# Side-chain swaps in a nanobody against Archaeoglobales acylphosphatase

The target was acylphosphatase from Archaeoglobales, possibly a single domain of it.

Target sequence: MRVEVYVEGVVQGVGFRYFTQRIAKEIGIKGFVKNLADGRVYIVADGDEEQLDKFLSYIKKGSRSSIVRRVEVREIEESEKFENFNIRF

Starting nanobody binder, numbered sequentially along the chain: QVQLVESGGGLVQAGGTLKLSCAASGSVFSRFLMAWYRQAPGKQRELVASIYLRSTINYADSVKGRFTISKDNAENTLYLRMNSLKPEDTAVYYCKAIRFTSRGDLAYWGQGTQVTVSS

Predicted starting complex, target first:
């Protein structure tokens, strides 16, 4: 299953994208993470239900330097295959 | 295809506790975004709390620290435990279930349960 995720808070310029990539690789999540112009972080995450639940729990906690205030999730259709988890700019 | 039935509302004094339940019928309850909304007379319906899977929980600022959302996937039941209730929490509380799809969202609403908090 695949989800898109919007993360609100103090989440840019604090290592959050690198934290996200590290957690994704450890769990086996494929996809990408990027910063949005409005200060949010955007994630596309591909995995099974248990992988995604674990991944999202780490995202909600955030990195040491981040403050995650809100995590919005939407399930989306799989169209592009992902081989890894990348930071996009 | 999903039916939602709320229960557990009632009259309670300020400072009191209530636990709302929302019984859901249908499959794939675990993959729905489940939420509680409320609507006071003359006001717009507002989000109170939401839960996706087990870990992705959001609260409205006005209820954070007082309310707890949870769900039981085996019982297909969503819960809202409301502590330290205030007169401003008086509203009809609605259960909502959302399945996101690329063709559009499927949203289901319960009929609501009245919560009245007296001073």
């Amino acid at each position: 299953m695949r989800v898109e995720v919007y993360v609100e808070g103090v989440v840019q310029g604090v290592g959050f994208r690198y934290f996200t990539q590290r957690i994704a690789k450890e769990i086996g999540i494929k996809g990408f993470v990027k910063n949005l112009a409005d200060g949010r972080v955007y994630i596309v995450a591909d995995g099974d239900e248990e992988q995604l639940d674990k991944f999202l729990s780490y995202i909600k906690k955030g990195s040491r330097s981040s403050i995650v205030r809100r995590v919005e999730v939407r399930e989306i259709e799989e169209s592009e295959k992902f081989e890894n988890f990348n930071i996009r700019f | 295809q999903v039916q939602l039935v709320e229960s557990g509302g009632g009259l309670v004094q300020a400072g009191g506790t209530l636990k709302l339940s929302c019984a859901a019928s249908g499959s794939v309850f675990s993959r729905f975004l489940m939420a509680w909304y409320r609507q006071a007379p003359g006001k717009q319906r507002e989000l109170v709390a939401s839960i996706y899977l087990r870990s992705t929980i959001n609260y409205a600022d006005s209820v954070k620290g007082r309310f707890t959302i949870s769900k039981d996937n085996a019982e297909n039941t969503l819960y809202l435990r409301m502590n330290s209730l205030k007169p401003e929490d008086t509203a009809v509380y609605y259960c909502k279930a959302i399945r996101f799809t690329s063709r559009g969202d499927l949203a289901y609403w319960g009929q609501g349960t009245q919560v009245t908090v007296s001073s």

All structures and binding outcomes described here were computed, and none was measured.

## Step 1: S55G

Binder S55, in CDR2, hydrogen-bonded to target D53 through both its backbone and its side chain. The main finding for S55G was a greatly weakened predicted interaction. The variant could not be placed reliably on the target. Glycine removed the hydroxyl and added backbone freedom, either of which may have unsettled the loop. The starting design remained the running best.

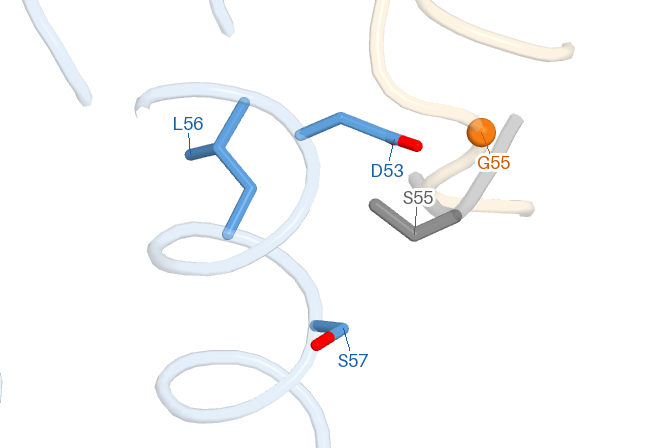
S55G laid onto the earlier pose, with the old side chain in gray, the new residue in orange and target D53, L56 and S57 in blue. Here and below, any dashes link polar atoms that lie close in one sampled model; the text counts only contacts that most of the models share.

## Step 2: F100R

Binder F100, in CDR3, lay against target R74 and E75. For the F100R variant, predicted binding was essentially unchanged. Arginine still rested on R74, and both it and binder S102 formed main-chain hydrogen bonds with target E75, while S102 left target E77. The new positive charge close to R74 may have offset any gain. The swap was not retained.

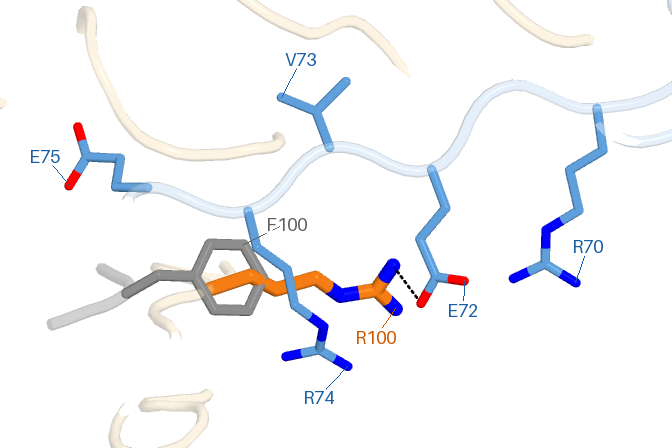
F100R with target R70, E72, V73, R74 and E75.

## Step 3: T56F + F100R

This step paired F100R with a swap at binder T56, which touched target V71. Once T56F + F100R was made, the binder was predicted to grip more tightly than the running best.

Binder F56 reached target L56, K60, V71 and V73, spanning a helix and a strand. Binder R100 and S102 again bonded to the backbone of target E75, and binder R103 gained a salt bridge to target E77. Binder S55 lost its bond to the backbone of target D53. Since F100R alone had been neutral, broader nonpolar packing by F56 was a plausible cause, although the swaps may have acted together. Both were carried forward.

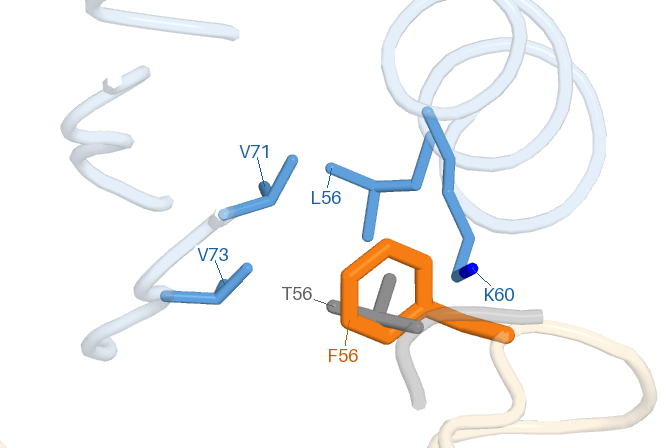
T56F with target L56, K60, V71 and V73.

## Step 4: R100I

Binder R100 leaned on target R74 and paired with the backbone of target E75. The prediction for R100I was reduced binding. Isoleucine kept both contacts, but the salt bridge from binder D105 to R74 disappeared. Unlike phenylalanine and arginine, isoleucine branches next to the backbone, which may have shifted CDR3. R100 was kept.

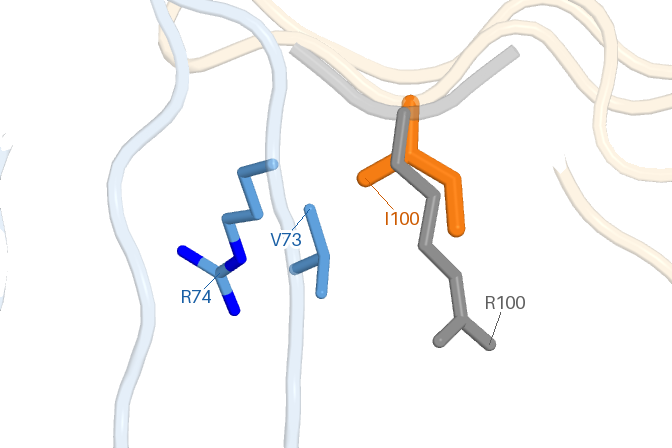
R100I beside target V73 and R74.

## Step 5: R54D

Binder R54, in CDR2, hydrogen-bonded through its backbone to target D53. Relative to the running best, R54D was predicted to be neutral for binding. The bond persisted, although aspartate brought a like charge near D53. Tolerance of this charge reversal suggested that neither side chain contributed much. The swap was set aside.

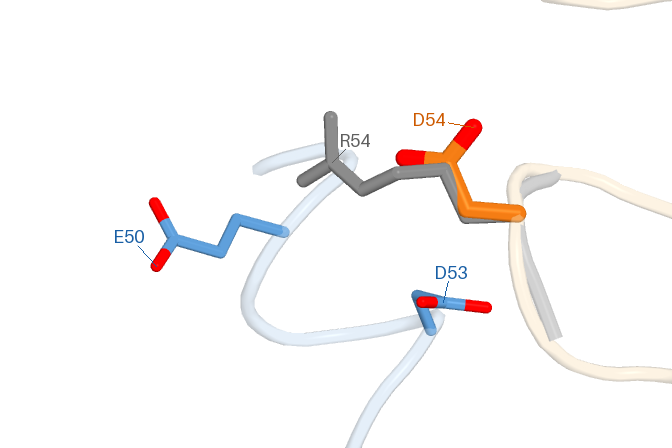
R54D near target E50 and D53.

## Step 6: I57V

The backbone of binder I57 formed a hydrogen bond with target K60. In the model, I57V left the strength of the interaction much as it was. Valine preserved the bond, as expected for a main-chain contact, while binder F56 lost touch with target V73 at no evident cost. I57 stayed.

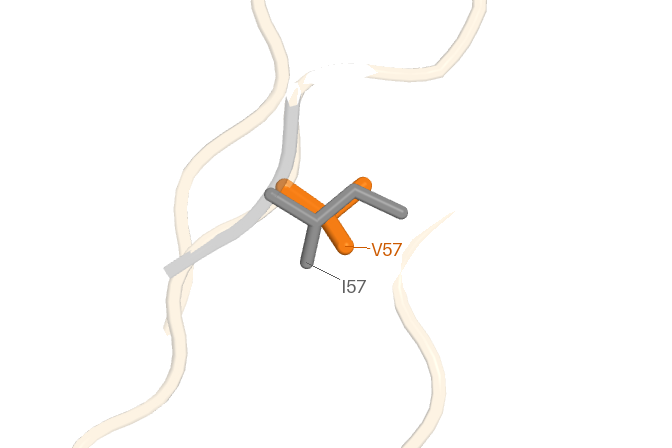
I57V, with no target residue close enough to be drawn.

## Step 7: S55G

In the running best, binder S55 now hydrogen-bonded to target D53 and S57. For the S55G variant of this design, predicted binding was far worse. As in step 1, no dependable bound arrangement emerged, suggesting that the neighboring F56 could not compensate for losing the serine. The swap was discarded.

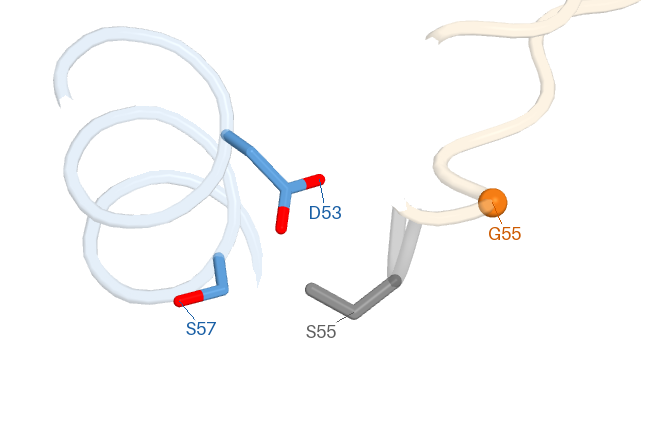
S55G with target D53 and S57.

## Step 8: F29N

Binder F29, in CDR1, had no persistent contact with the target. With F29N in place, the binder was expected to hold the target more tightly than the running best did. Asparagine made no lasting contact either. Binder R31 gained packing against target E75, and binder I57 lost its bond to target K60. An indirect adjustment of CDR1 was possible, but the contacts did not clearly explain the gain. F29N joined the running best.

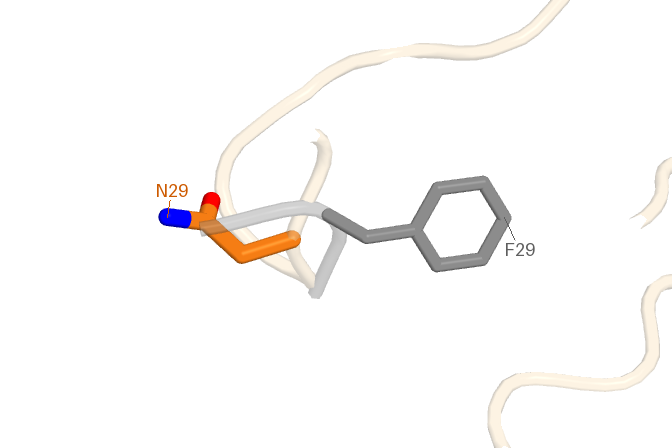
F29N, with no target residue near enough to appear.

## Step 9: R31S

Binder R31 lay against target M1 and E75 and formed salt bridges with target E49 and E75. The computed result of R31S was reduced binding. Serine only grazed M1 and E75, although binder I57 regained its bond to target K60. A short, neutral side chain presumably could not replace a long, positive one reaching both glutamates. R31 was retained.

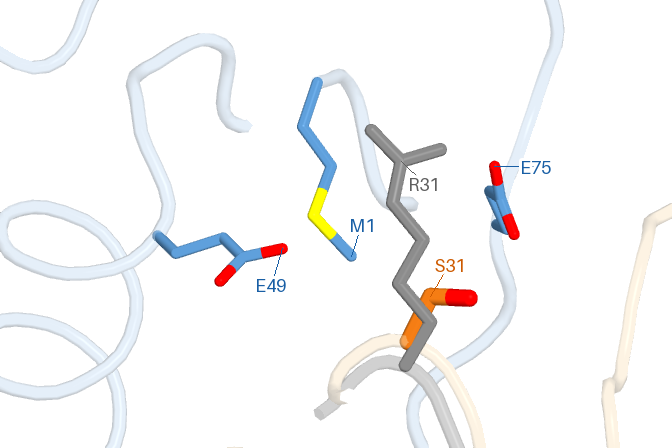
R31S with target M1, E49 and E75.

## Step 10: R54F

Binder R54 still contributed only its backbone bond to target D53. Compared with the running best, R54F was predicted to benefit binding. Phenylalanine kept the bond and settled against target E49, E50 and D53, while binder L53 gained contact with target M1. Acidic side chains have nonpolar carbons beneath their charged tips, and the flat ring probably covered these in a way that arginine and aspartate had not. R54F was carried forward.

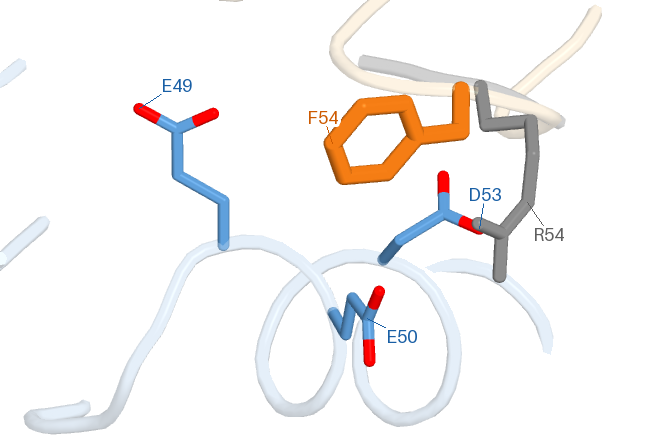
R54F with target E49, E50 and D53.

## Step 11: Y52A

Binder Y52, in CDR2, rested on target L56 and V73. The central result for Y52A was a much weaker modelled interaction. No reliable placement on the target was found. Cutting the ring back to a methyl group probably left this hydrophobic patch uncovered. The running best was unchanged.

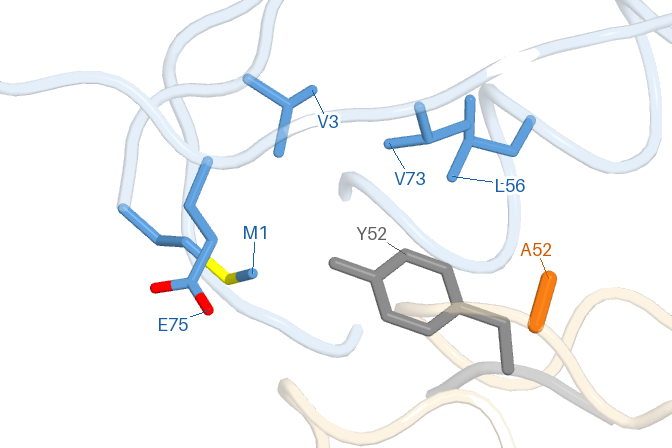
Y52A laid onto the earlier pose, with target M1, V3, L56, V73 and E75.

## Step 12: L53Y

Binder L53 sat among target M1, E49, L52 and D53. The L53Y variant was predicted to bind far worse. Tyrosine kept those neighbors and added target L56, while binder S30 met target E49 and binder I57 bonded to target K60. However, binder R31 lost its salt bridge to E49, and binder F54 came away from target E49 and E50. The larger ring likely crowded a site suited to leucine and displaced adjacent contacts. L53 was kept.

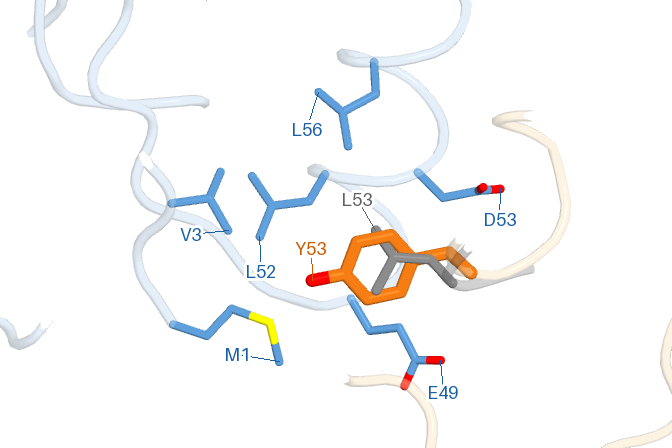
L53Y among target M1, V3, E49, L52, D53 and L56.

## Step 13: F54Y + R100I

Binder F54 covered target E49, E50 and D53, and binder R100 engaged target R74 and E75. Once F54Y + R100I was made, the predicted grip was looser than that of the running best. Both positions kept their contacts, Y54 added a hydrogen bond to E49, and binder R103 gained packing against target E77. R100I had been unfavorable alone and may have accounted for the decline, so the effect of F54Y remained unresolved. Neither swap was adopted.

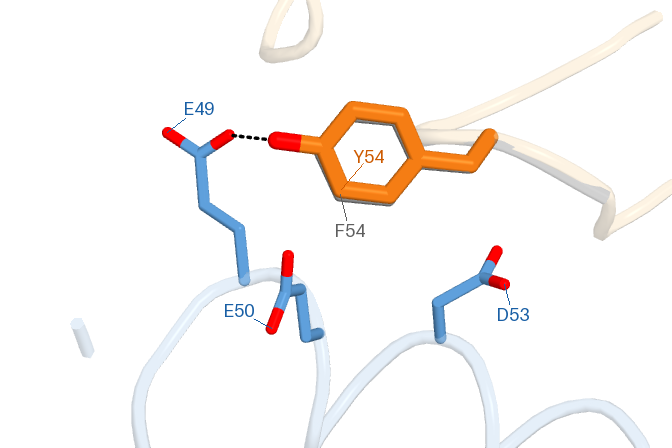
F54Y with target E49, E50 and D53.

## Step 14: F54L

This swap replaced only the binder F54 ring, which lay across target E49, E50 and D53. The prediction for F54L was weaker binding. Leucine retained the packing and backbone bond at D53 but no longer reached the glutamates, while binder I57 recovered its bond to target K60. Hydrophobicity alone therefore seemed insufficient without the breadth of a ring. F54 remained.

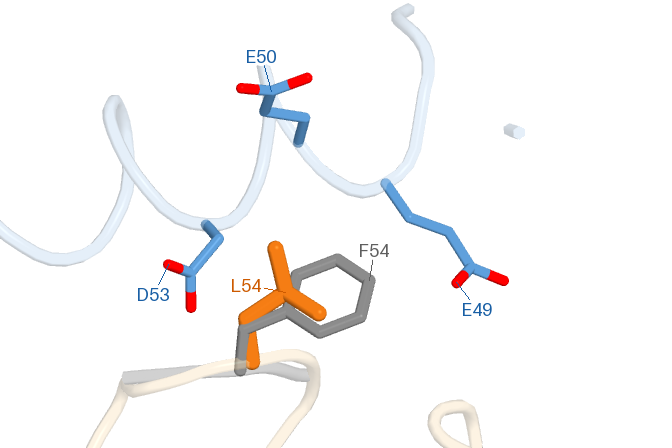
F54L beside target E49, E50 and D53.

## Step 15: Y52K

Binder Y52, in contact with target L56 and V73, was next changed to lysine. Relative to the running best, Y52K was predicted to be highly detrimental to binding. The model gave no well-defined complex. Lysine offered length, but a flexible chain with a charged tip was probably a poor match for these nonpolar residues. The swap was dropped.

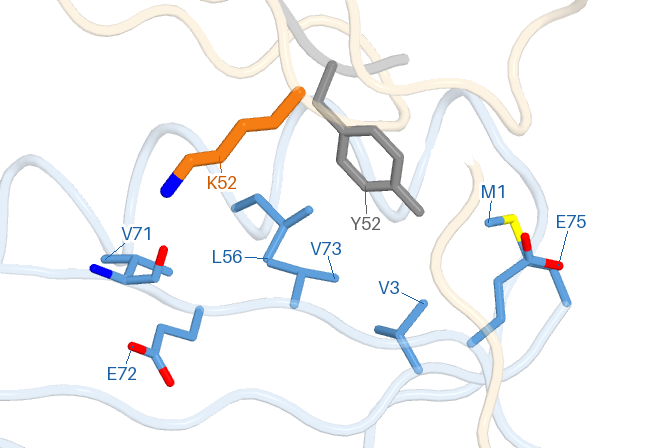
Y52K laid onto the earlier pose, with target residues including M1, V3, L56 and V73.

## Step 16: Y52S

Here serine replaced the binder Y52 ring that met target L56 and V73. The finding for Y52S was a sharply weakened predicted interaction. The binder's position was again uncertain. Serine supplied a hydroxyl without a ring, so this result, together with those for alanine and lysine, pointed to aromatic bulk as the likely requirement. Y52 was retained.

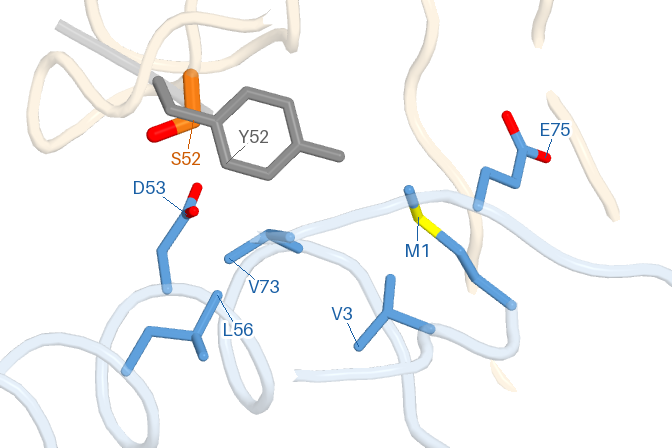
Y52S with target M1, V3, D53, L56, V73 and E75.

## Step 17: R99G

Binder R99, in CDR3, formed a salt bridge with target E75. For the R99G variant, computed binding was worse. Glycine made no lasting contact, and binder R100 lost its hold on target R74 and E75. The salt bridge from binder R31 to target E49 gave way to simple packing. Binder F56 and I57 regained contact with target V73 and K60, respectively. R99 thus appeared both to supply a complementary charge and to steady CDR3, and it stayed in the running best.

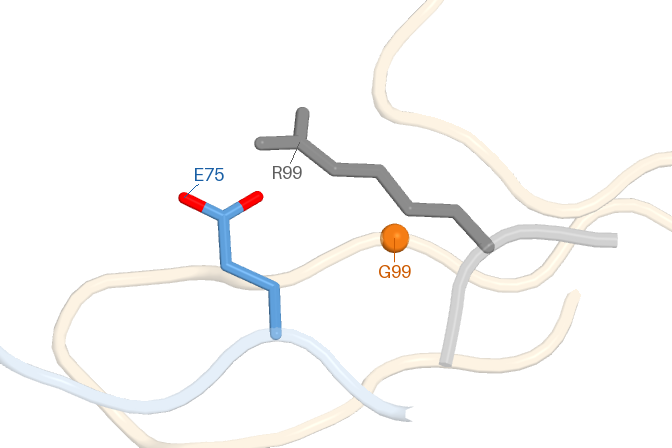
R99G beside target E75.

## Step 18: A107V

Binder A107, in CDR3, did not consistently touch the target. With A107V made, the binder was predicted to grip about as tightly as the running best. Valine made no stable contact either, which probably explained why the added bulk mattered little. The swap was not kept.

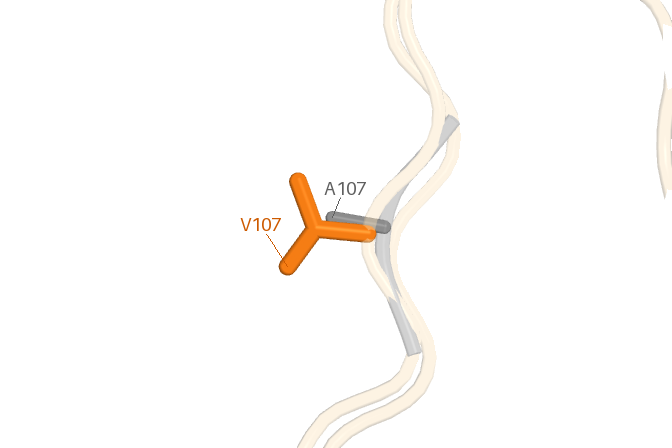
A107V, with no target residue close enough to be shown.

## F29N + R54F + T56F + F100R

The best design overall was the one reached in step 10. It was predicted to bind far better than the starting nanobody, and its interface was modelled with confidence.

Final sequence: QVQLVESGGGLVQAGGTLKLSCAASGSVNSRFLMAWYRQAPGKQRELVASIYLFSFINYADSVKGRFTISKDNAENTLYLRMNSLKPEDTAVYYCKAIRRTSRGDLAYWGQGTQVTVSS

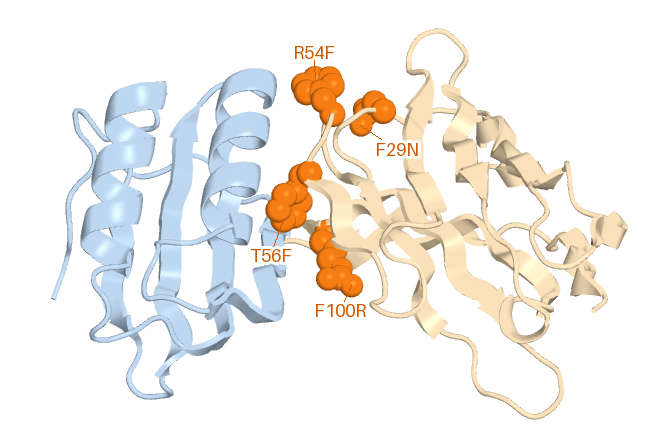
The whole final complex, with the target in pale blue, the binder in pale orange and the side chains changed by F29N + R54F + T56F + F100R as orange spheres.

## What the predictions favored

The predictions favored a closely fitted CDR2. This meant an aromatic ring at binder position 52 over target L56 and V73, a leucine-sized side chain at binder 53, and serine at binder 55 to hydrogen-bond with target D53. Phenylalanine was favored at binder 54, across the acidic face of the target helix. It also appeared to suit binder 56, against target L56, K60 and V71, although that swap was made only alongside F100R.

Around this core, the favored design matched the target's charges. Binder R31 paired with target E49 and E75, binder R99 with target E75, and binder D105, which was never varied, with target R74. Binder positions 100 to 102 added backbone hydrogen bonds along the target strand, with arginine and phenylalanine comparable at 100. Asparagine was preferred to phenylalanine at binder 29 for reasons that remained unclear.

The predictions argued most strongly against small or charged replacements for binder Y52, tyrosine at 53 and glycine at 55. They also disfavored removing the arginine at 31 or 99, exchanging the ring at 54 for leucine, and placing isoleucine at 100.